The target is an ArnR1-like winged helix-turn-helix domain-containing protein from the bacterium Anaerolineae; the sequence used here may be one domain of it. Winged helix-turn-helix folds are best known for binding DNA.

Target sequence: MKSKLRRYLQNKKIDSLQKLQFLLFLYKNPSLKGTLHELAQRTYFGDTSLLSKILAELHSVGLIEEADQSYQLCTKSGAKAYLKGLARLFDDPLIRQKLLQVIPKQVAVPVMAY

The site on the target is built mostly from helices. One stretch runs from Leu17 to Lys28, another from Phe90 to Gln101, and Arg42 and Thr43 add a little more. Loop residues Asn29, Tyr44, Phe45 and Val107 to Val109 lie alongside. The surface is largely greasy, with leucines and phenylalanines, but glutamines and the positively charged Arg96 break it up.

The binder is a small protein of 69 residues.

Starting binder sequence: SPLNFRAWAIRQLIQWYPEDMVAHRRAKREYRENRGKLSPEEQRRKWQEILDFKANSEARLINGVAALL

In its modelled complex, the binder's helix 1 brings Phe5, Trp8 and Trp16 to the target, and Glu19 and Asp20 form salt bridges with target Arg96. The binder's helix 2 adds Phe53, Arg60 and Leu68. The structures and the binding outcomes below all come from computation; none has been measured.

Each variant is compared with the parent, meaning the best design so far. A variant predicted to bind better becomes the new parent; otherwise the parent stays. Try answering each question before reading on.

## Variant 1: D20E, R60K

Is the variant carrying D20E (helix 1) and R60K (helix 2) a stronger binder than the parent?

Prediction: No, it's a weaker binder, and the parent stays. Both mutations keep the charge and change the side chain's size or shape. Binder Asp20 forms a salt bridge with target Arg96, and Glu20 does too. Binder Arg60 lies against target Leu100, and so does Lys60. The listed contacts therefore don't explain the loss, and the pair can't be separated.

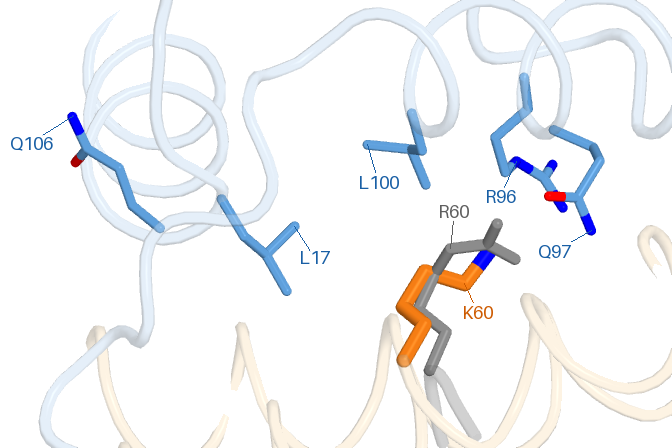
Close-up of R60K near target Arg96, Gln97 and Leu100, with the old side chain gray, the new one orange and the target's residues blue. Only one of the repeated predictions is pictured each time, with dashes for its possible hydrogen bonds; only those that persist from model to model count as bonds in the text.

## Variant 2: W8F

Does W8F, in helix 1, strengthen the binding of the binder to the target?

Prediction: No, binding stays about the same, and the parent is kept. Binder Trp8 sits against target Gln21, Leu24 and Phe25. The smaller Phe8 keeps Leu24 and Phe25, leaves Gln21 and meets Lys28. Binder Gln12 now hydrogen-bonds to Gln21. Perhaps an aromatic, nonpolar ring is enough for this greasy patch.

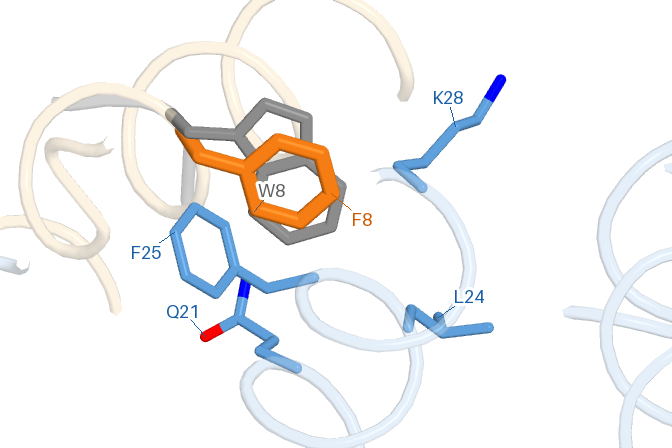
Close-up of W8F beside target Gln21, Leu24, Phe25 and Lys28.

## Variant 3: N4Q, F53L

Could N4Q, in the leading loop, together with F53L, in helix 2, cost the binder some of its grip on the target?

Prediction: Yes, the grip loosens, and the parent stays. Binder Asn4 rests on target Tyr44, while Gln4 only grazes Phe25, Arg42 and Thr43. Binder Phe53 covers target Leu94 and Gln97 and makes a backbone hydrogen bond to Gln97; Leu53 meets Gln101 instead. The binder also shifts on the target, and Gln12 and Trp16 both gain contact with Gln21. Losing the large aromatic ring may hurt, but N4Q could share the blame.

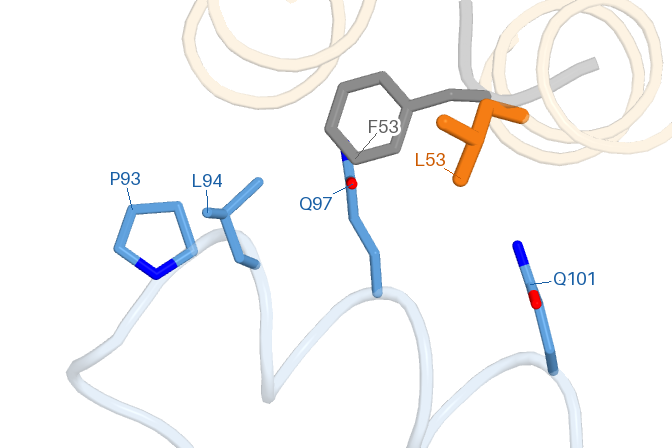
Close-up of F53L near target Pro93, Leu94, Gln97 and Gln101.

## Variant 4: F5H, R6N

Is binding to the target diminished in the variant with F5H and R6N, neighbors at the start of helix 1?

Prediction: Yes, greatly diminished, and the parent stays. Binder Phe5 nestles among target Gln21, Phe22, Phe25, Thr43 and Phe45, with a backbone-to-backbone hydrogen bond to Thr43. Binder Arg6 lies on Tyr44 and Phe45. The variant has no dependable modelled placement, so its new contacts can't be read. A more polar ring at position 5 probably suits this greasy pocket poorly, though R6N changes at the same time.

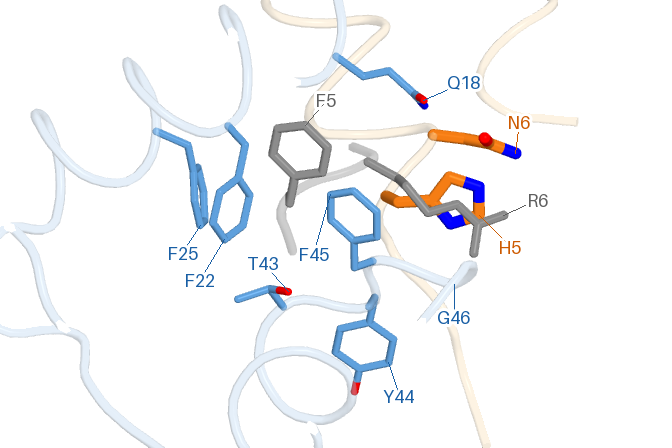
Close-up of F5H and R6N near target Phe22, Phe25, Tyr44 and Phe45, with the variant laid onto the earlier design's pose.

## Variant 5: L68S

Can you tell whether the L68S variant, changed near the end of helix 2, binds the target less or more avidly than the parent?

Prediction: Far less avidly, so the parent stays. Binder Leu68 lies against target Gln18. With Ser68 the model offers no reliable placement, so no replacement contact can be named. Serine is smaller and more polar, which may strip away useful greasy bulk, but one lost contact doesn't account for so large a drop.

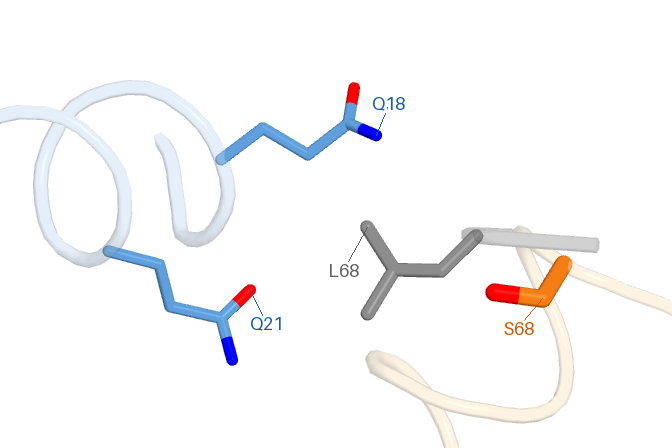
Close-up of L68S near target Gln18 and Gln21, with the variant laid onto the earlier design's pose.

## Variant 6: F53N, L68S

Explain how F53N and L68S, both in helix 2, change binding to the target.

Prediction: They erode binding badly, and the parent stays. Binder Phe53 sits on target Leu94 and Gln97, with a backbone hydrogen bond to Gln97; Asn53 keeps no lasting contact. Ser68 trades leucine's contact with target Gln18 for a hydrogen bond to it. The binder shifts, losing the Glu19 and Asp20 salt bridges with Arg96 and Arg60's contact with Leu100. Leu13 and Trp16 gain contacts with Gln21, and Trp16 with Leu20. Two nonpolar side chains become polar, a likely handicap here, though their shares can't be divided.

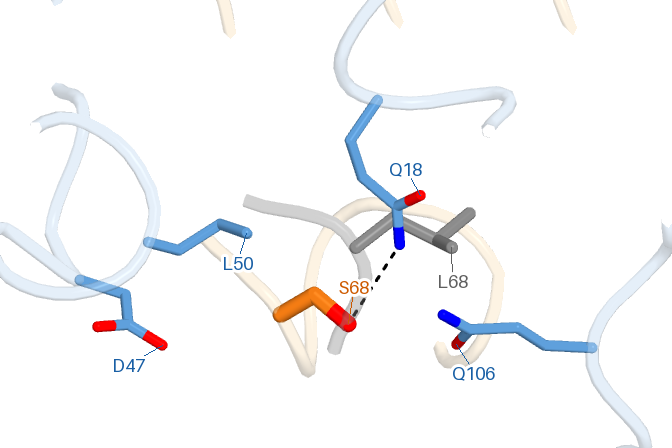
Close-up of L68S near target Gln18, Asp47, Leu50 and Gln106, with the old binder laid onto the new pose.

## Variant 7: S1K, N63G

Is the variant with S1K, at the binder's first residue, and N63G, in helix 2, a stronger binder?

Prediction: No, it's a weaker binder, and the parent stays. Binder Ser1 brushes target Tyr44, and Lys1 loses even that. Binder Asn63 has no lasting contact in the parent, while Gly63 lightly meets Val107. These small changes don't explain the loss, and neither mutation can be singled out.

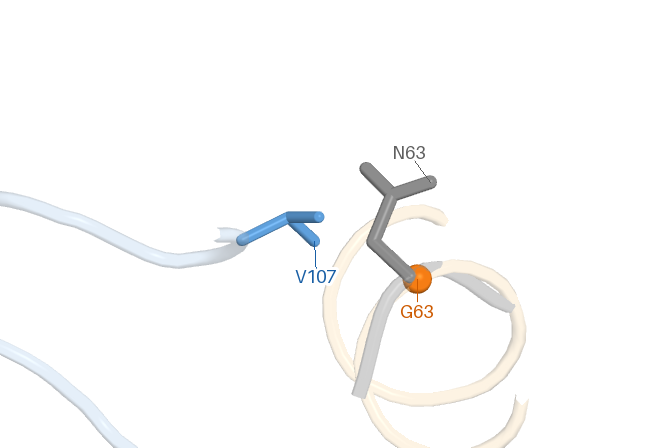
Close-up of N63G near target Val107, with the old binder laid onto the new pose.

## Variant 8: F5L, L13I

Do F5L and L13I, both in helix 1, strengthen the binding of the binder to the target?

Prediction: No, binding gets weaker, and the parent stays. Leu5 keeps target Phe25, Phe45 and the backbone hydrogen bond to Thr43, but gives up side-chain contact with Gln21, Phe22 and Thr43. Binder Leu13's faint touch on Gln21 vanishes with Ile13. The binder shifts, and Asn56 gains contact and a hydrogen bond with Gln97. Leucine is nonpolar but lacks an aromatic ring, which may leave the pocket less filled; L13I may also contribute.

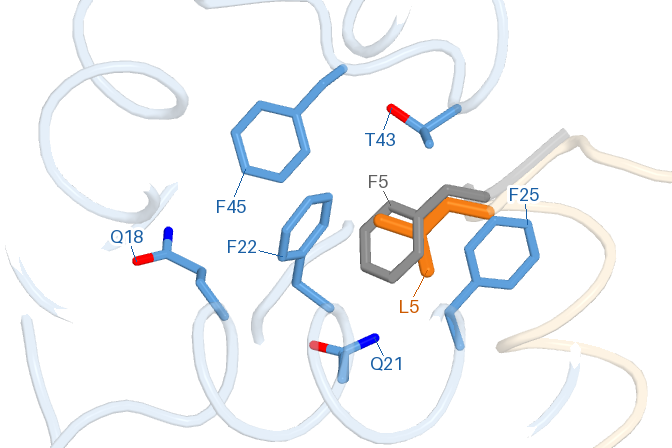
Close-up of F5L near target Gln21, Phe22, Phe25, Thr43 and Phe45.

## Variant 9: A27L

Could A27L, in helix 1, cost the binder some of its grip on the target?

Prediction: No, the grip tightens, and this variant becomes the parent. Binder Ala27 has no lasting contact with the target, whereas Leu27 reaches target Leu94. Binder Asn56 also comes to rest on Gln97. The likely reason is simple: a larger nonpolar side chain now meets a nonpolar one.

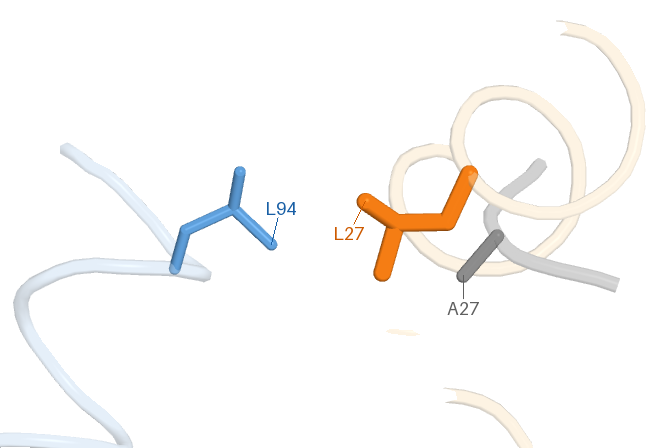
Close-up of A27L beside target Leu94.

## Variant 10: P40K

Is binding to the target diminished in the P40K variant, changed in helix 2?

Prediction: No, it is undiminished, but it isn't improved either, so the parent stays. Neither binder Pro40 nor Lys40 keeps contact with the target. That distance probably explains why even a new positive charge matters little.

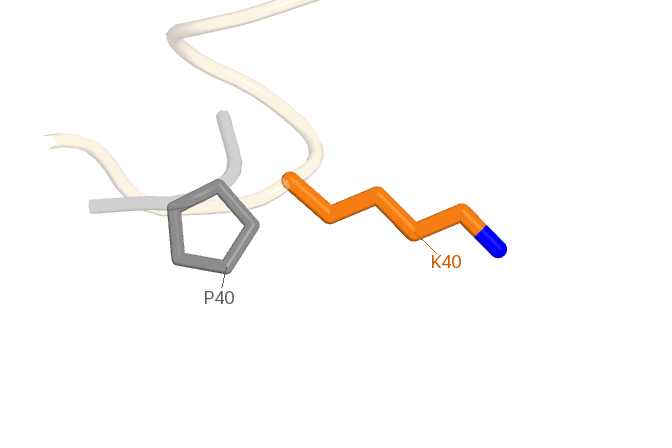
Close-up of P40K, where no target residue is close enough to be drawn.

## Variant 11: Y31F, R60I

Would you say the variant with Y31F (helix 1) and R60I (helix 2) binds the target less or more avidly than the parent?

Prediction: More avidly, and it becomes the parent. Binder position 31 has no lasting target contact before or after. At position 60, both Arg and Ile lie on target Leu100, and binder Asn63 now also meets Val107. Uncharged, nonpolar isoleucine probably suits Leu100 better than arginine does, but Y31F arrives with it and may have a part.

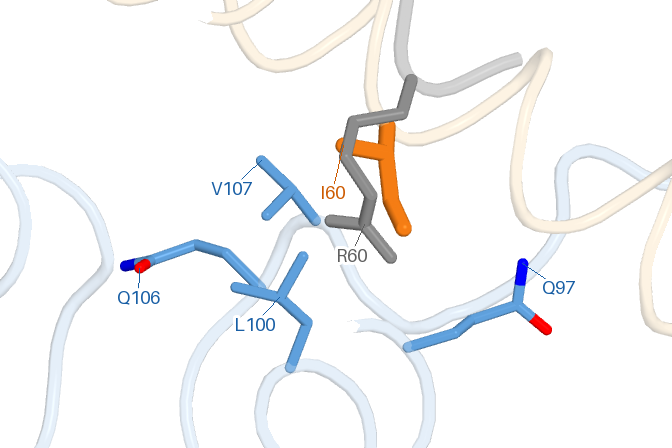
Close-up of R60I near target Gln97, Leu100, Gln106 and Val107.

## Variant 12: N56Q, E58M

Explain how N56Q and E58M, both in helix 2, change binding to the target.

Prediction: They leave binding about as it is, and the parent stays. Binder Asn56 hydrogen-bonds to target Gln97 and touches Pro110. Gln56 still lies on Gln97 but loses the hydrogen bond and swaps Pro110 for Val111. Position 58 makes no lasting contact either way. Elsewhere, binder Leu3 gains Arg42 and Gln48 gains Tyr114, which may offset the loss.

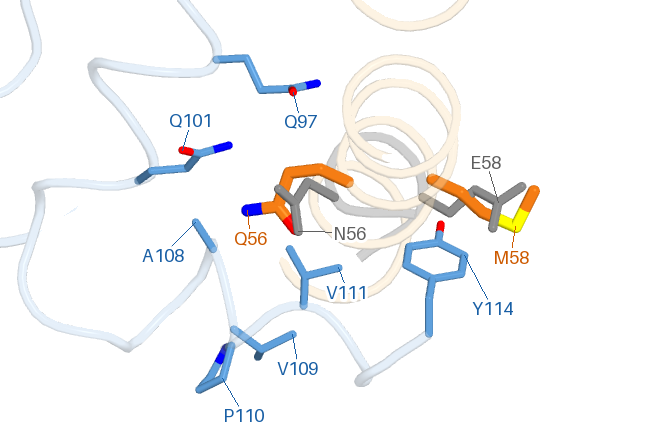
Close-up of N56Q and E58M near target Gln97, Pro110, Val111 and Tyr114.

## Variant 13: F53I, A67L

Is the variant with F53I and A67L, both in helix 2, a stronger binder?

Prediction: No, it's a weaker binder, and the parent stays. Binder Phe53 covers target Pro93, Leu94 and Gln97, with a backbone hydrogen bond to Gln97; Ile53 only skims Leu94 and Gln97. At position 67, a backbone hydrogen bond to Gln18 gives way to leucine's side chain resting on it. Asp20 gains Gln97, while Ala23 loses Pro93. Isoleucine's smaller, non-aromatic side chain may cover less here, though A67L isn't cleared.

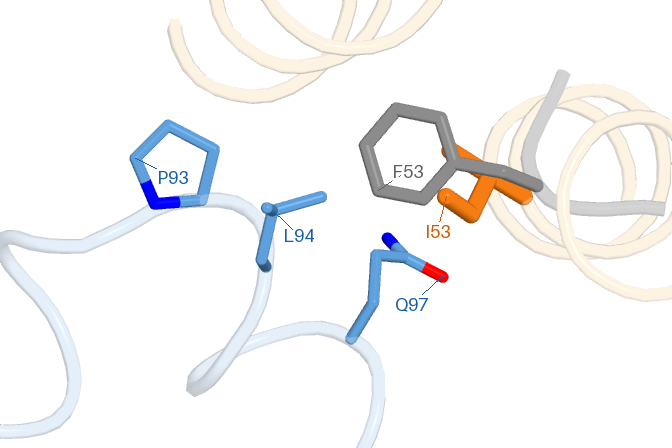
Close-up of F53I near target Pro93, Leu94 and Gln97.

## Variant 14: A9G, L13P

Do A9G and L13P, both in helix 1, strengthen the binding of the binder to the target?

Prediction: No, binding gets far weaker, and the parent stays. In the parent, binder Ala9 makes a backbone hydrogen bond to target Gln21, and Leu13 lightly touches the same residue. The variant has no trustworthy placement, so its contacts can't be read. Proline fits poorly inside a helix and glycine makes one more flexible, so helix 1 may be disturbed; the two effects can't be separated.

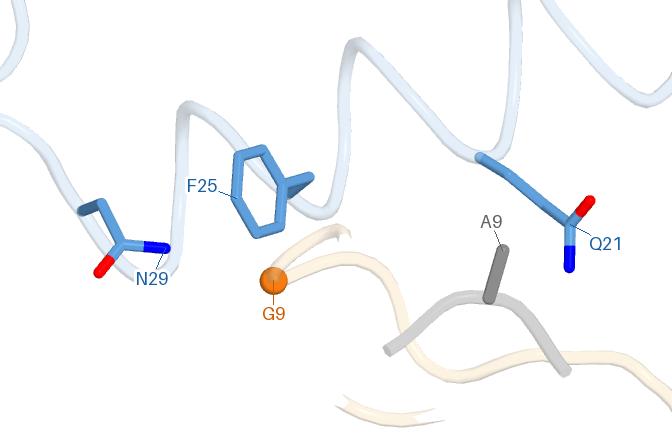
Close-up of A9G near target Gln21, Phe25 and Asn29, with the variant laid onto the earlier design's pose.

## Variant 15: R35K, I60R

Could R35K, in helix 1, and I60R, in helix 2, cost the binder some of its grip on the target?

Prediction: Yes, the grip loosens, and the parent stays. Position 35 makes no lasting contact with either side chain. Arg60 still lies on target Leu100, as Ile60 does, but the backbone hydrogen bond from binder Ala67 to Gln18 is lost. A charged side chain is probably a poorer partner for Leu100, although R35K is not ruled out.

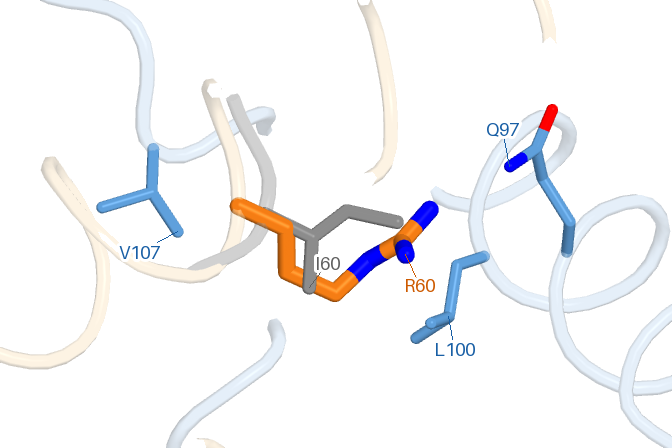
Close-up of I60R near target Gln97, Leu100 and Val107.

## Variant 16: P18A, A67L

Is binding to the target diminished in the variant with P18A (helix 1) and A67L (helix 2)?

Prediction: No, it is enhanced, and this variant becomes the parent. Position 18 has no lasting target contact before or after. Binder Ala67 gives up its backbone hydrogen bond to target Gln18, while Leu67 lightly touches Leu17, Gln18 and Val107. Asn56 loses Gln97. Added nonpolar bulk near Leu17 and Val107 may help, but the contacts are slight and P18A may matter too.

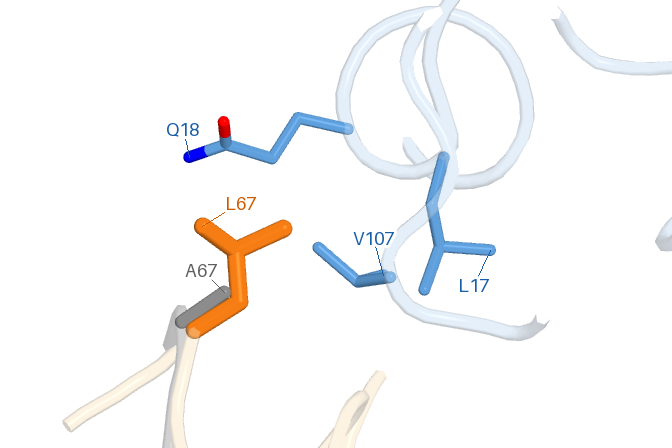
Close-up of A67L near target Leu17, Gln18 and Val107.

## Variant 17: P2V

How avidly does the P2V variant, changed in the leading loop, bind the target: less than the parent, or more?

Prediction: About equally avidly, so the parent stays. Binder Pro2 and Val2 both just touch target Phe25 and Asn29. Both are modest nonpolar side chains, which probably explains why little changes.

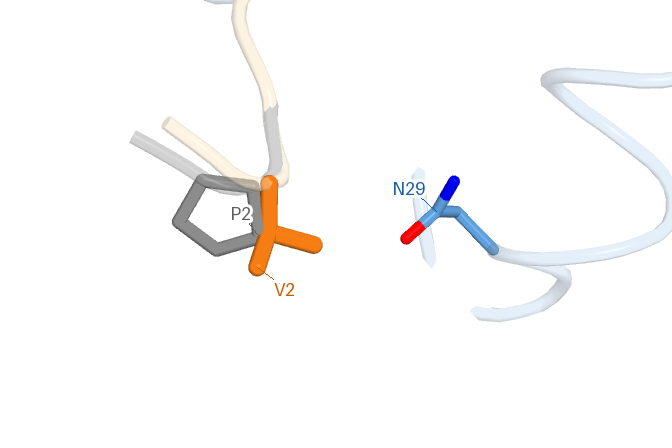
Close-up of P2V near target Asn29.

## Variant 18: L3M

Explain how L3M, in the leading loop, changes binding to the target.

Prediction: It leaves binding about as it is, and the parent stays. Binder Leu3 rests on target Asn29; Met3 keeps that contact and adds Phe25 and Leu32. Both side chains are nonpolar and similar in size, which may be why the exchange is nearly neutral. The extra contacts bring no predicted gain.

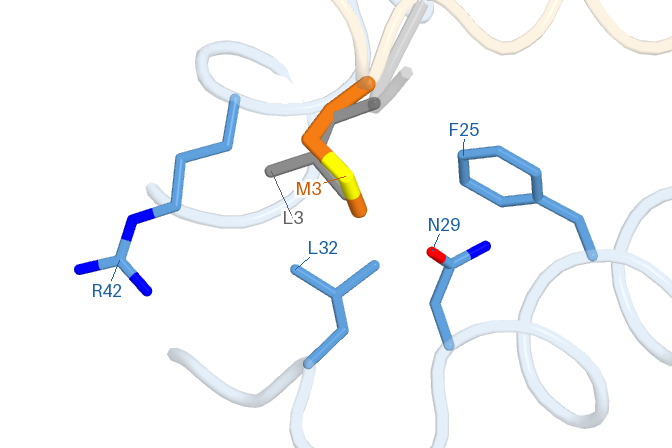
Close-up of L3M near target Phe25, Asn29, Leu32 and Arg42.

## Variant 19: N63D

Is the N63D variant, changed in helix 2, a stronger binder?

Prediction: No, it binds about as well, and the parent stays. The side chain of binder Asn63 hydrogen-bonds to the backbone of target Val107 and rests against that residue. Asp63 gives this up for a light touch on Lys105. Asn56 gains Gln97, but Gln12 loses its hydrogen bond to Gln21. Attraction between Asp63 and the positive Lys105 may make up for part of the loss.

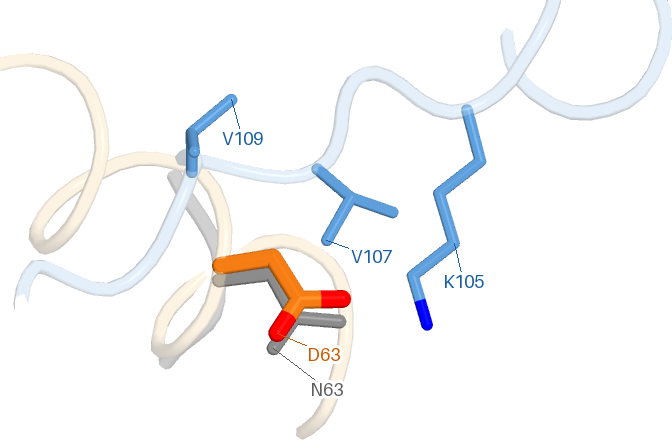
Close-up of N63D near target Lys105, Val107 and Val109.

## The design that results

The overall best is the parent set by P18A with A67L. It carries A27L, Y31F, R60I, P18A and A67L, and is predicted to bind far better than the starting design.

Final binder sequence: SPLNFRAWAIRQLIQWYAEDMVAHRRLKREFRENRGKLSPEEQRRKWQEILDFKANSEAILINGVALLL

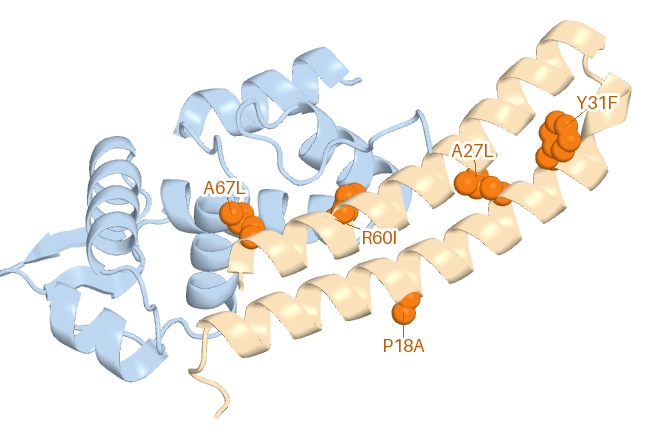
The whole final complex, with the target pale blue, the binder pale orange and the side chains that differ from the start shown as orange spheres.

## What this target wants from a binder

The predictions favor greasy side chains along both binder helices, with polar groups where the target offers a partner. At position 5, keep phenylalanine for the pocket around target Phe22, Phe25 and Phe45: histidine and leucine both accompany losses. At position 53, phenylalanine also looks best beside Pro93, Leu94 and Gln97; leucine, isoleucine and asparagine all come with weaker predicted binding. Every test at these two positions includes a second mutation, so some doubt remains. Position 8 accepts tryptophan or phenylalanine.

Leucine at 27 is the clearest gain, since it is tested alone against Leu94. Isoleucine at 60 is favored over arginine beside Leu100, in both directions of exchange, though always with a companion mutation. Keep leucine at 68; serine alone is predicted to be very costly. Leucine at 67 is less certain: it accompanies a gain with P18A and a loss with F53I.

Acidic Glu19 and Asp20 suit the positive Arg96, but keeping that salt bridge doesn't guarantee strength, as D20E with R60K shows. Trp16 lies on Phe90, Arg96 and Leu100 and is never itself changed, so its importance is only suggested by its contacts.

Avoid placing glycine at 9 together with proline at 13. Positions 2, 3 and 40 tolerate the single changes tried, and 63 accepts aspartate in place of asparagine. More contacts alone do not promise tighter predicted binding; the kind of side chain, and what it faces, matter too.